Design review: a minibinder for a halobacterial RICIN domain-containing protein

An aspartate set between two glycines in a loop marks one side of this site on a RICIN domain-containing protein from Halobacteria. Nearby, an isoleucine and a leucine form a hydrophobic patch on a strand, with more acidic residues and several loops around it.

Target sequence: MSEGTYRLTNANSGKFLEVANADTSDGANVRQYADTGHPCQEWDVSANGDGTYTFTNANSGKFLEVAGAGTSDGDNVRQYADTGSPCQDWIVLDNGDGTVSLENANSGKVAEVYEASTADGANVVQWSSNGGAWQRWNLQQI

Starting binder: ESEGIKELKKKLEKAMKEGTEESFGAAGKQAVEVYQELSEKMRALALSLLRAYKAYKKEGDPKEIKKALDDLYKELEQ

Modelled complex:
Amino acid sequence: MSEGTYRLTNANSGKFLEVANADTSDGANVRQYADTGHPCQEWDVSANGDGTYTFTNANSGKFLEVAGAGTSDGDNVRQYADTGSPCQDWIVLDNGDGTVSLENANSGKVAEVYEASTADGANVVQWSSNGGAWQRWNLQQI
Amino acid sequence: ESEGIKELKKKLEKAMKEGTEESFGAAGKQAVEVYQELSEKMRALALSLLRAYKAYKKEGDPKEIKKALDDLYKELEQ
């Protein structure tokens, strides 16, 4: 995966991965939402050198993470300041269909839109991989 | 067995023998390159290797990462 700034759309809903309400604080929630054009829907992707990546929100500078380094299905995905925890590191898996899955390097679970929702504001959580479209993301480098 | 898995075995052996940060990182990177070819058990061991690498970079103790390398290597040989 090339380093740079990306917009990510959920393959099930077509909606964008974003930090809710353009919030810049630690712990602000990550969700899907319709295209607003706002930098909170943009992610700076950096290689760690070991095959994993960090995703930092272009609006806040904060890292995409699984809250509290959780390892369970349904644990929340949020932004947070750099903690050095592997819960902020992601393996980008090529699905072979033009989409990727984002696997958390701490838990081995993938980022998904909760309950396969297509709604604006639907939450993003980690879950065991099941091949569903709501666990797949389109990458658009900007 | 794929060429990517053969390469992973080679890099694990090299890392266990050489014990350098570079060799540890290369083993982790190759495990990610073939991650989707790995069994669920081998994927869990690959993640343990990546966590051990991050701990090694922070603390400098090779004990955990050498165990993680050996665990994944042994599973691949079965």

The binder meets this surface with its second and third helices. All structures here are modeled, and every statement about binding is a prediction drawn from the modeled interface, not a measurement. Each step mutates the parent, meaning the best design so far, and is compared with it.

Step 1. L47E puts a glutamate in helix 3, where the leucine rests against the target's A105. The variant is predicted to bind far more weakly and is dropped. It has no reliable modeled pose, but a plausible cause is the negative charge placed at a nonpolar contact near the target's E103.

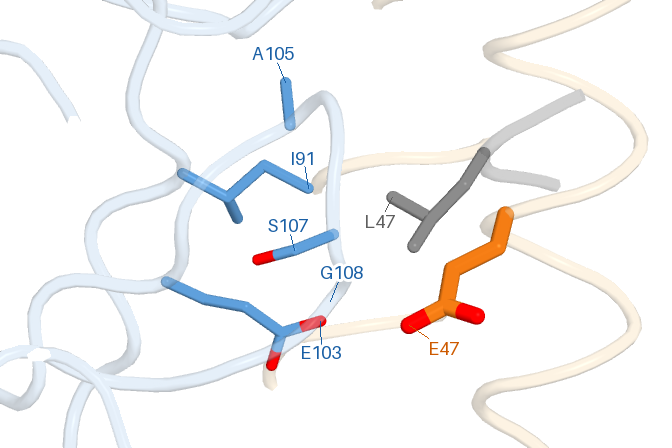
L47E laid onto the parent's pose, with the old side chain gray, the new one orange, and target residues I91, E103, A105, S107 and G108 blue. These views use one predicted model apiece and draw its polar contacts as dashes; the discussion ignores those that don't recur across predictions.

Step 2. K54L replaces a helix 3 lysine that forms a salt bridge with the target's D89, hydrogen-bonds to its G84 backbone and lies against G84 and P86. Predicted binding is much weaker, so K54 stays. No convincing complex emerges, probably because leucine can supply neither polar interaction.

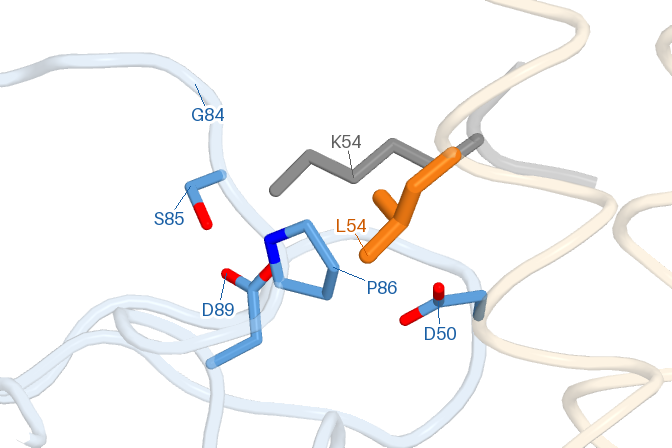
K54L with target residues D50, G84, S85, P86 and D89.

Step 3. L47F exchanges the leucine touching the target's A105 for an aromatic ring. This design is predicted to bind far more weakly and is set aside. Its placement on the target is uncertain. Since phenylalanine is also nonpolar, size or shape seems to matter here.

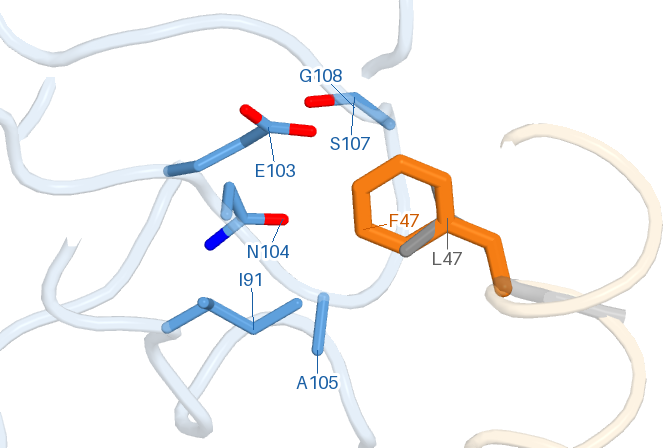
L47F with target residues I91, E103, N104, A105, S107 and G108.

Step 4. L47V shortens the same side chain beside the target's A105. The variant is predicted to bind more weakly, and leucine is retained. Valine touches the target's G108 instead, while the binder's R51 gains a hydrogen bond to the target's N106. These gains apparently do not make up for losing the reach to A105.

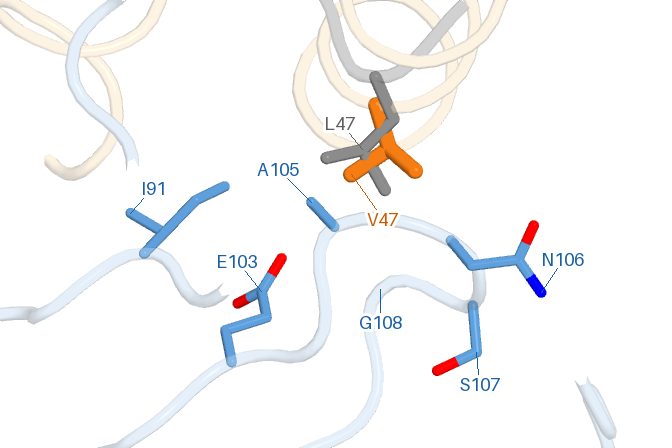
L47V with target residues I91, E103, A105, N106, S107 and G108.

Step 5. K57R alters a helix 3 lysine that only grazes the target's N48. Predicted binding is essentially unchanged, and the parent stands. Arginine finds no lasting contact, suggesting that little depends on this position in the present pose.

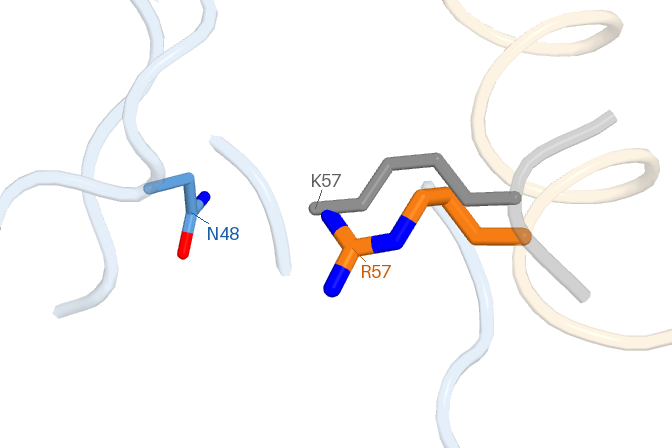
K57R beside target residue N48.

Step 6. E59T changes a helix 3 glutamate that has no consistent contact with the target. The variant is predicted to bind more tightly and becomes the parent. Threonine makes no such contact either, but the interface shifts. Binder K29 gains a backbone-to-backbone hydrogen bond with target D50 and touches target G51, binder L50 reaches target T52, and binder K54 loses its bond to the target's G84 backbone. The benefit seems indirect, perhaps from a small change in seating or less negative charge near an acidic site.

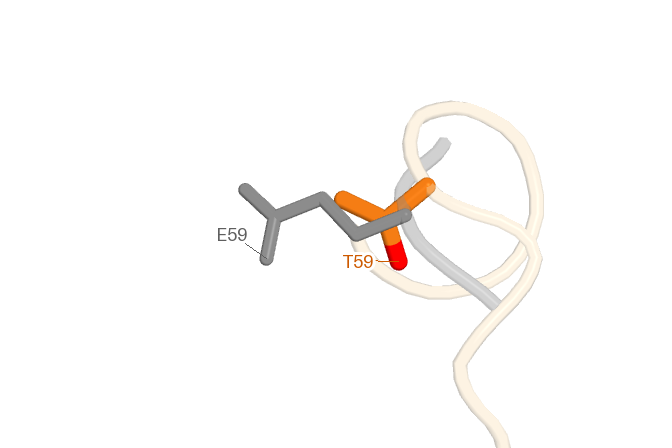
E59T, with no target residue close enough to be drawn.

Step 7. V32W+Y35V changes two helix 2 residues. The valine lies against the target's G51 and I91, while the tyrosine covers its I91, L93 and E103 and hydrogen-bonds to E103. With both mutations the design is predicted to bind much more weakly, and neither is kept. The model cannot place it reliably. Tryptophan may crowd the loop, or valine may leave the strand patch uncovered, and this step cannot separate the two.

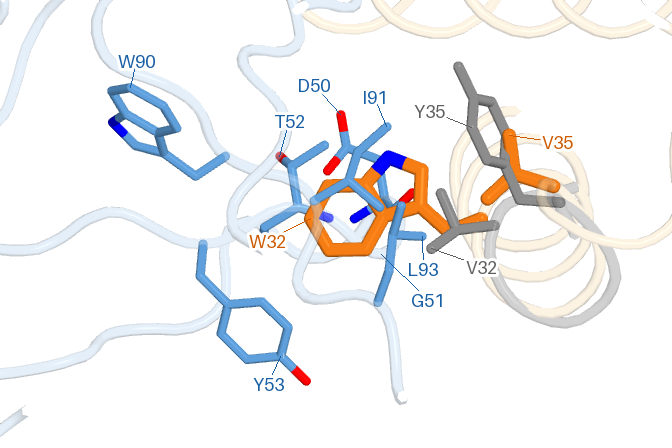
V32W+Y35V laid onto the parent's pose, with target residues D50, G51, T52, Y53, W90, I91 and L93.

Step 8. K54E reverses the charge of the lysine that pairs with the target's D89 and runs along its G84, S85 and P86. Far weaker binding is predicted, leaving the parent in place. No dependable pose is found. Repulsion from D89 is likely, though the similar result with leucine suggests that losing the lysine is costly in itself.

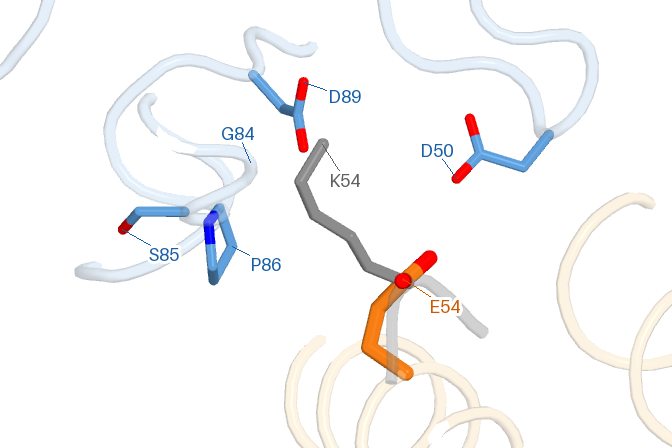
K54E with target residues D50, G84, S85, P86 and D89.

Step 9. K29E+L50H alters both contact helices. The helix 2 lysine shares a backbone hydrogen bond with the target's D50 and touches its G51, and the helix 3 leucine sits against the target's D50, T52 and I91. The pair is predicted to bind far more tightly, and both mutations are carried forward. Binder H50 hydrogen-bonds to target D50, T52 and D89 and contacts target T52, D89 and A105. Binder E29 keeps the backbone bond and lies against target D50 and G51. Elsewhere, binder Y53 reaches target G49, binder K54 regains its bond to target G84 but leaves S85, and binder Q36 loses its bond to the target's D94 backbone. A histidine satisfying polar groups that leucine could only cover is an attractive explanation, but neither mutation is tested alone.

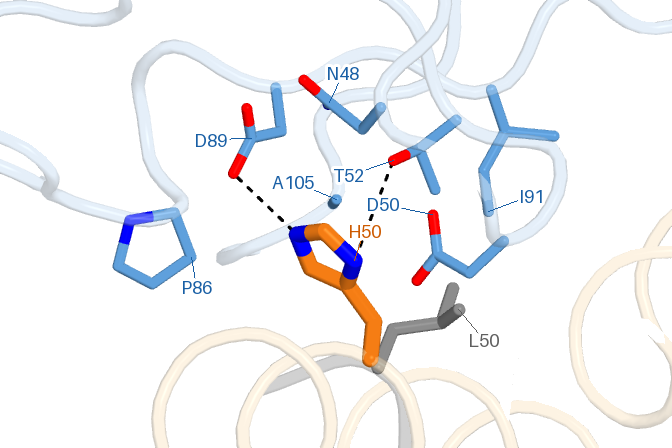
L50H with target residues N48, D50, T52, P86, D89, I91 and A105.

Step 10. Y53Q replaces the helix 3 tyrosine lying over the target's G49 and D50. The result is predicted to bind much more weakly and is discarded. It has no well-defined pose. Glycine leaves the loop backbone exposed, and a flat ring probably covers that surface better than a flexible amide.

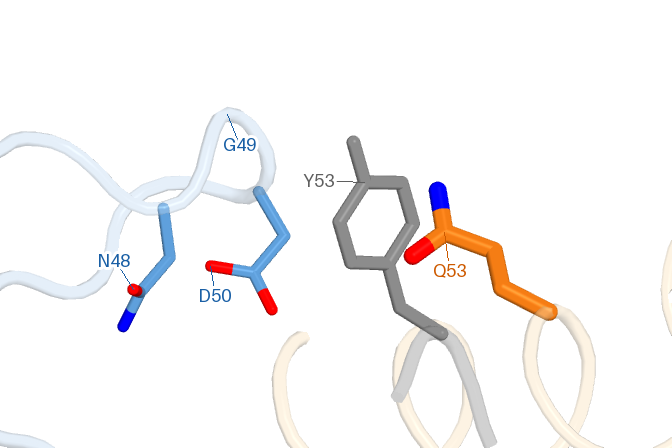
Y53Q with target residues N48, G49 and D50.

Step 11. L47E is tried on the current parent, whose leucine still touches the target's A105. Again the prediction is far weaker binding, and leucine stays. No trustworthy complex is modeled, so the mutations gained since step 1 do not appear to make a charge acceptable here.

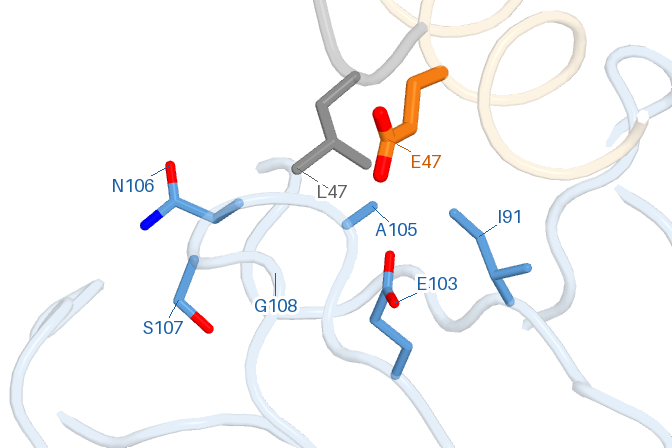
L47E with target residues I91, E103, A105, N106, S107 and G108.

Step 12. A46V enlarges a helix 3 alanine that makes no regular contact with the target. This variant is predicted to bind more tightly and takes over as parent. Valine also stays off the target, so the contacts do not explain the gain. Better packing within the binder is one possibility.

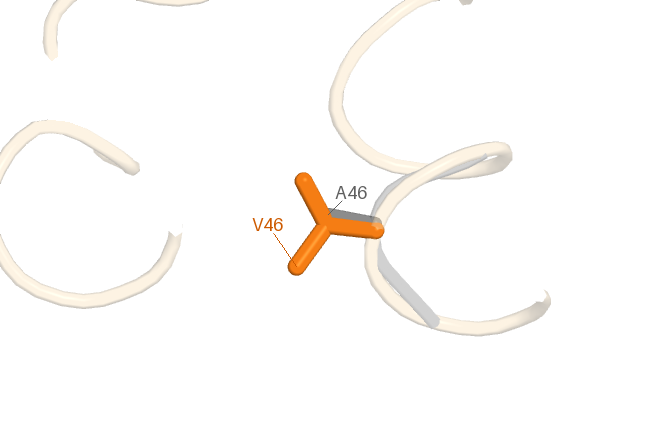
A46V, with no target residue near enough to be shown.

Step 13. E29T changes the helix 2 glutamate that touches the target's D50 and G51 and shares a backbone hydrogen bond with D50. The design is predicted to bind about as tightly as the parent, which keeps E29. Threonine preserves that bond and trades the packing for a hydrogen bond to the target's G51 backbone. An interaction made through the main chain plausibly leaves the side chain free to vary.

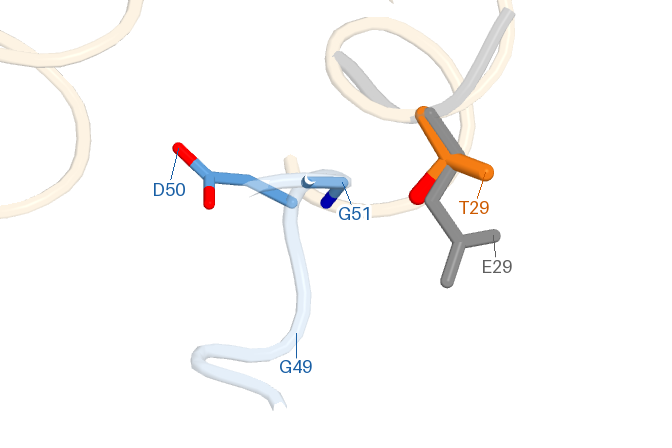
E29T with target residues G49, D50 and G51.

Step 14. G25Q adds a side chain to helix 2, where glycine just brushes the target's G49 and D50. Binding is predicted to be much weaker, and glycine is retained. Glutamine contacts both residues and hydrogen-bonds to the G49 backbone, but binder Y53 loses both of them and binder E29 loses target G51. The new side chain appears to displace contacts worth more than its own.

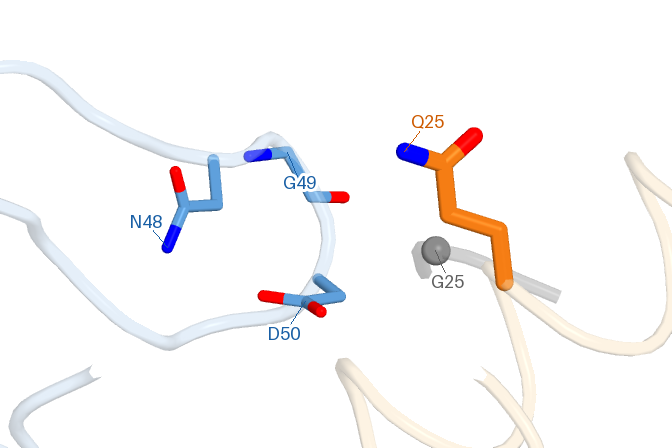
G25Q with target residues N48, G49 and D50.

Step 15. Y53F removes the hydroxyl from the ring over the target's G49 and D50. Predicted binding holds about level, so the parent is unchanged. Phenylalanine keeps both contacts. Together with step 10, this suggests that the ring matters and the hydroxyl is dispensable.

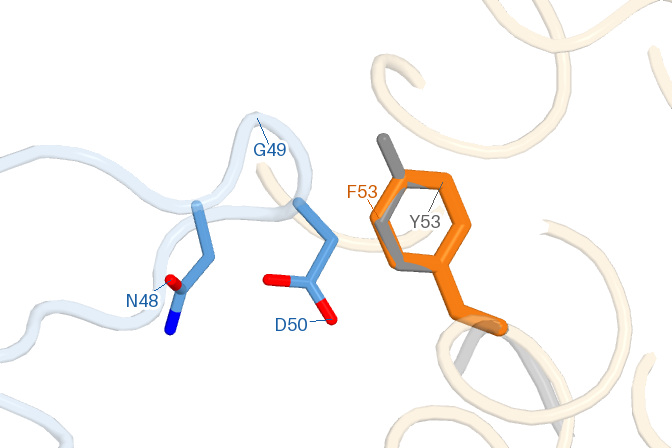
Y53F with target residues N48, G49 and D50.

Step 16. E29K+Q36M restores lysine at the helix 2 position facing the target's D50 and G51, and replaces the glutamine resting on its L93. No clear change in binding is predicted, and neither mutation is adopted. Lysine keeps the backbone bond and touches the target's G49, D50 and G51, while methionine stays on L93. Unless their effects cancel, both positions are tolerant. With step 13, this points to binder H50 as the likelier source of the gain in step 9.

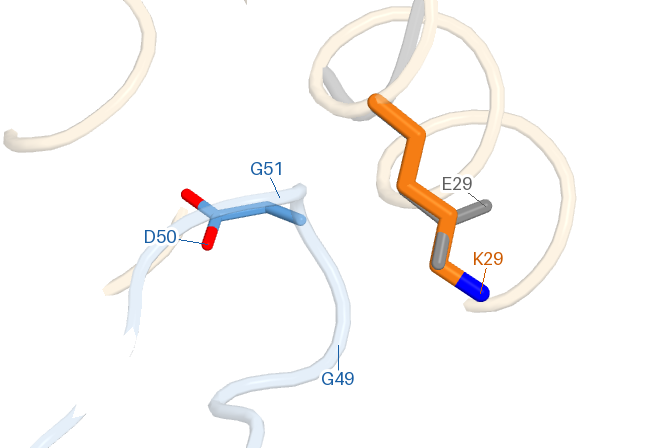
E29K with target residues G49, D50 and G51.

Step 17. L47P substitutes proline for the leucine against the target's A105. The variant is predicted to bind far more weakly and is not kept. Its pose cannot be assigned with confidence. Proline lacks leucine's reach and a backbone NH, so it probably both loses the contact and distorts helix 3.

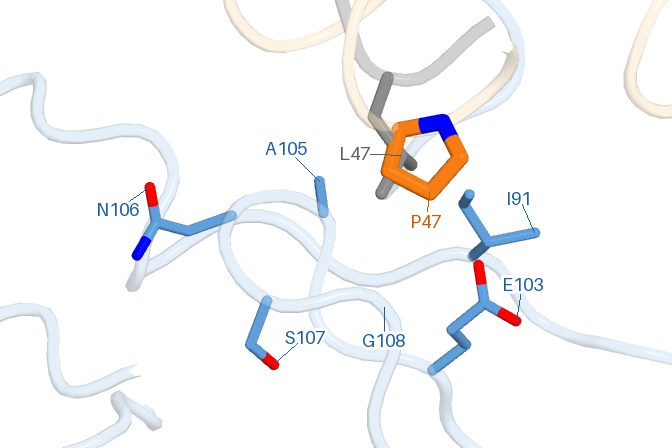
L47P with target residues I91, E103, A105, N106, S107 and G108.

Step 18. Y35H+Y53N replaces two tyrosines, the first covering the target's I91, L93 and E103 and bonding to E103, the second lying over its G49 and D50. Together they are predicted to bind much more weakly, and the parent stands. No reliable complex results. In light of step 10, losing the ring at binder position 53 could be enough, so the effect of Y35H remains unknown.

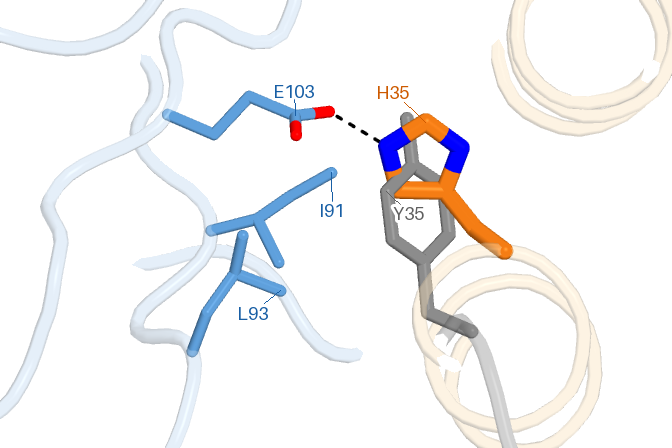
Y35H with target residues I91, L93 and E103.

The best design overall comes from step 12. It carries K29E+A46V+L50H+E59T, has a confidently modeled interface, and is predicted to bind far more tightly than the starting binder.

Final binder: ESEGIKELKKKLEKAMKEGTEESFGAAGEQAVEVYQELSEKMRALVLSLHRAYKAYKKTGDPKEIKKALDDLYKELEQ

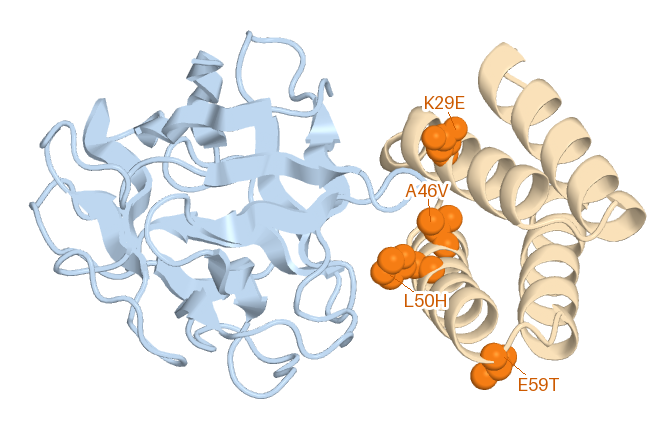
The whole final complex, with the target pale blue, the binder pale orange, and side chains that differ from the start as orange spheres.

The predictions favor a binder whose helix 3 offers the target's aspartates polar partners and places well-fitted nonpolar groups beside them. In the final model, binder H50 hydrogen-bonds to target D50 and D89, and binder K54 pairs with D89 and bonds to the target's G84 backbone. Binder position 53 calls for an aromatic ring, tyrosine or phenylalanine, over target G49 and D50. At binder position 47, leucine against target A105 outperforms every replacement tried.

On helix 2, V32 and Y35 cover the target's hydrophobic strand patch and are worth keeping, although neither is mutated alone. Binder position 29 bonds through its backbone and appears to accept glutamate, threonine or lysine. Away from the interface, binder V46 and T59 each improve predicted binding for reasons that remain uncertain. The predictions argue against removing the lysine at binder position 54, losing the ring at 53, putting a negative charge, a ring, a shorter side chain or proline at 47, and adding a long side chain at 25, where it seems to compete with the binder's Y53 for the target's aspartate loop.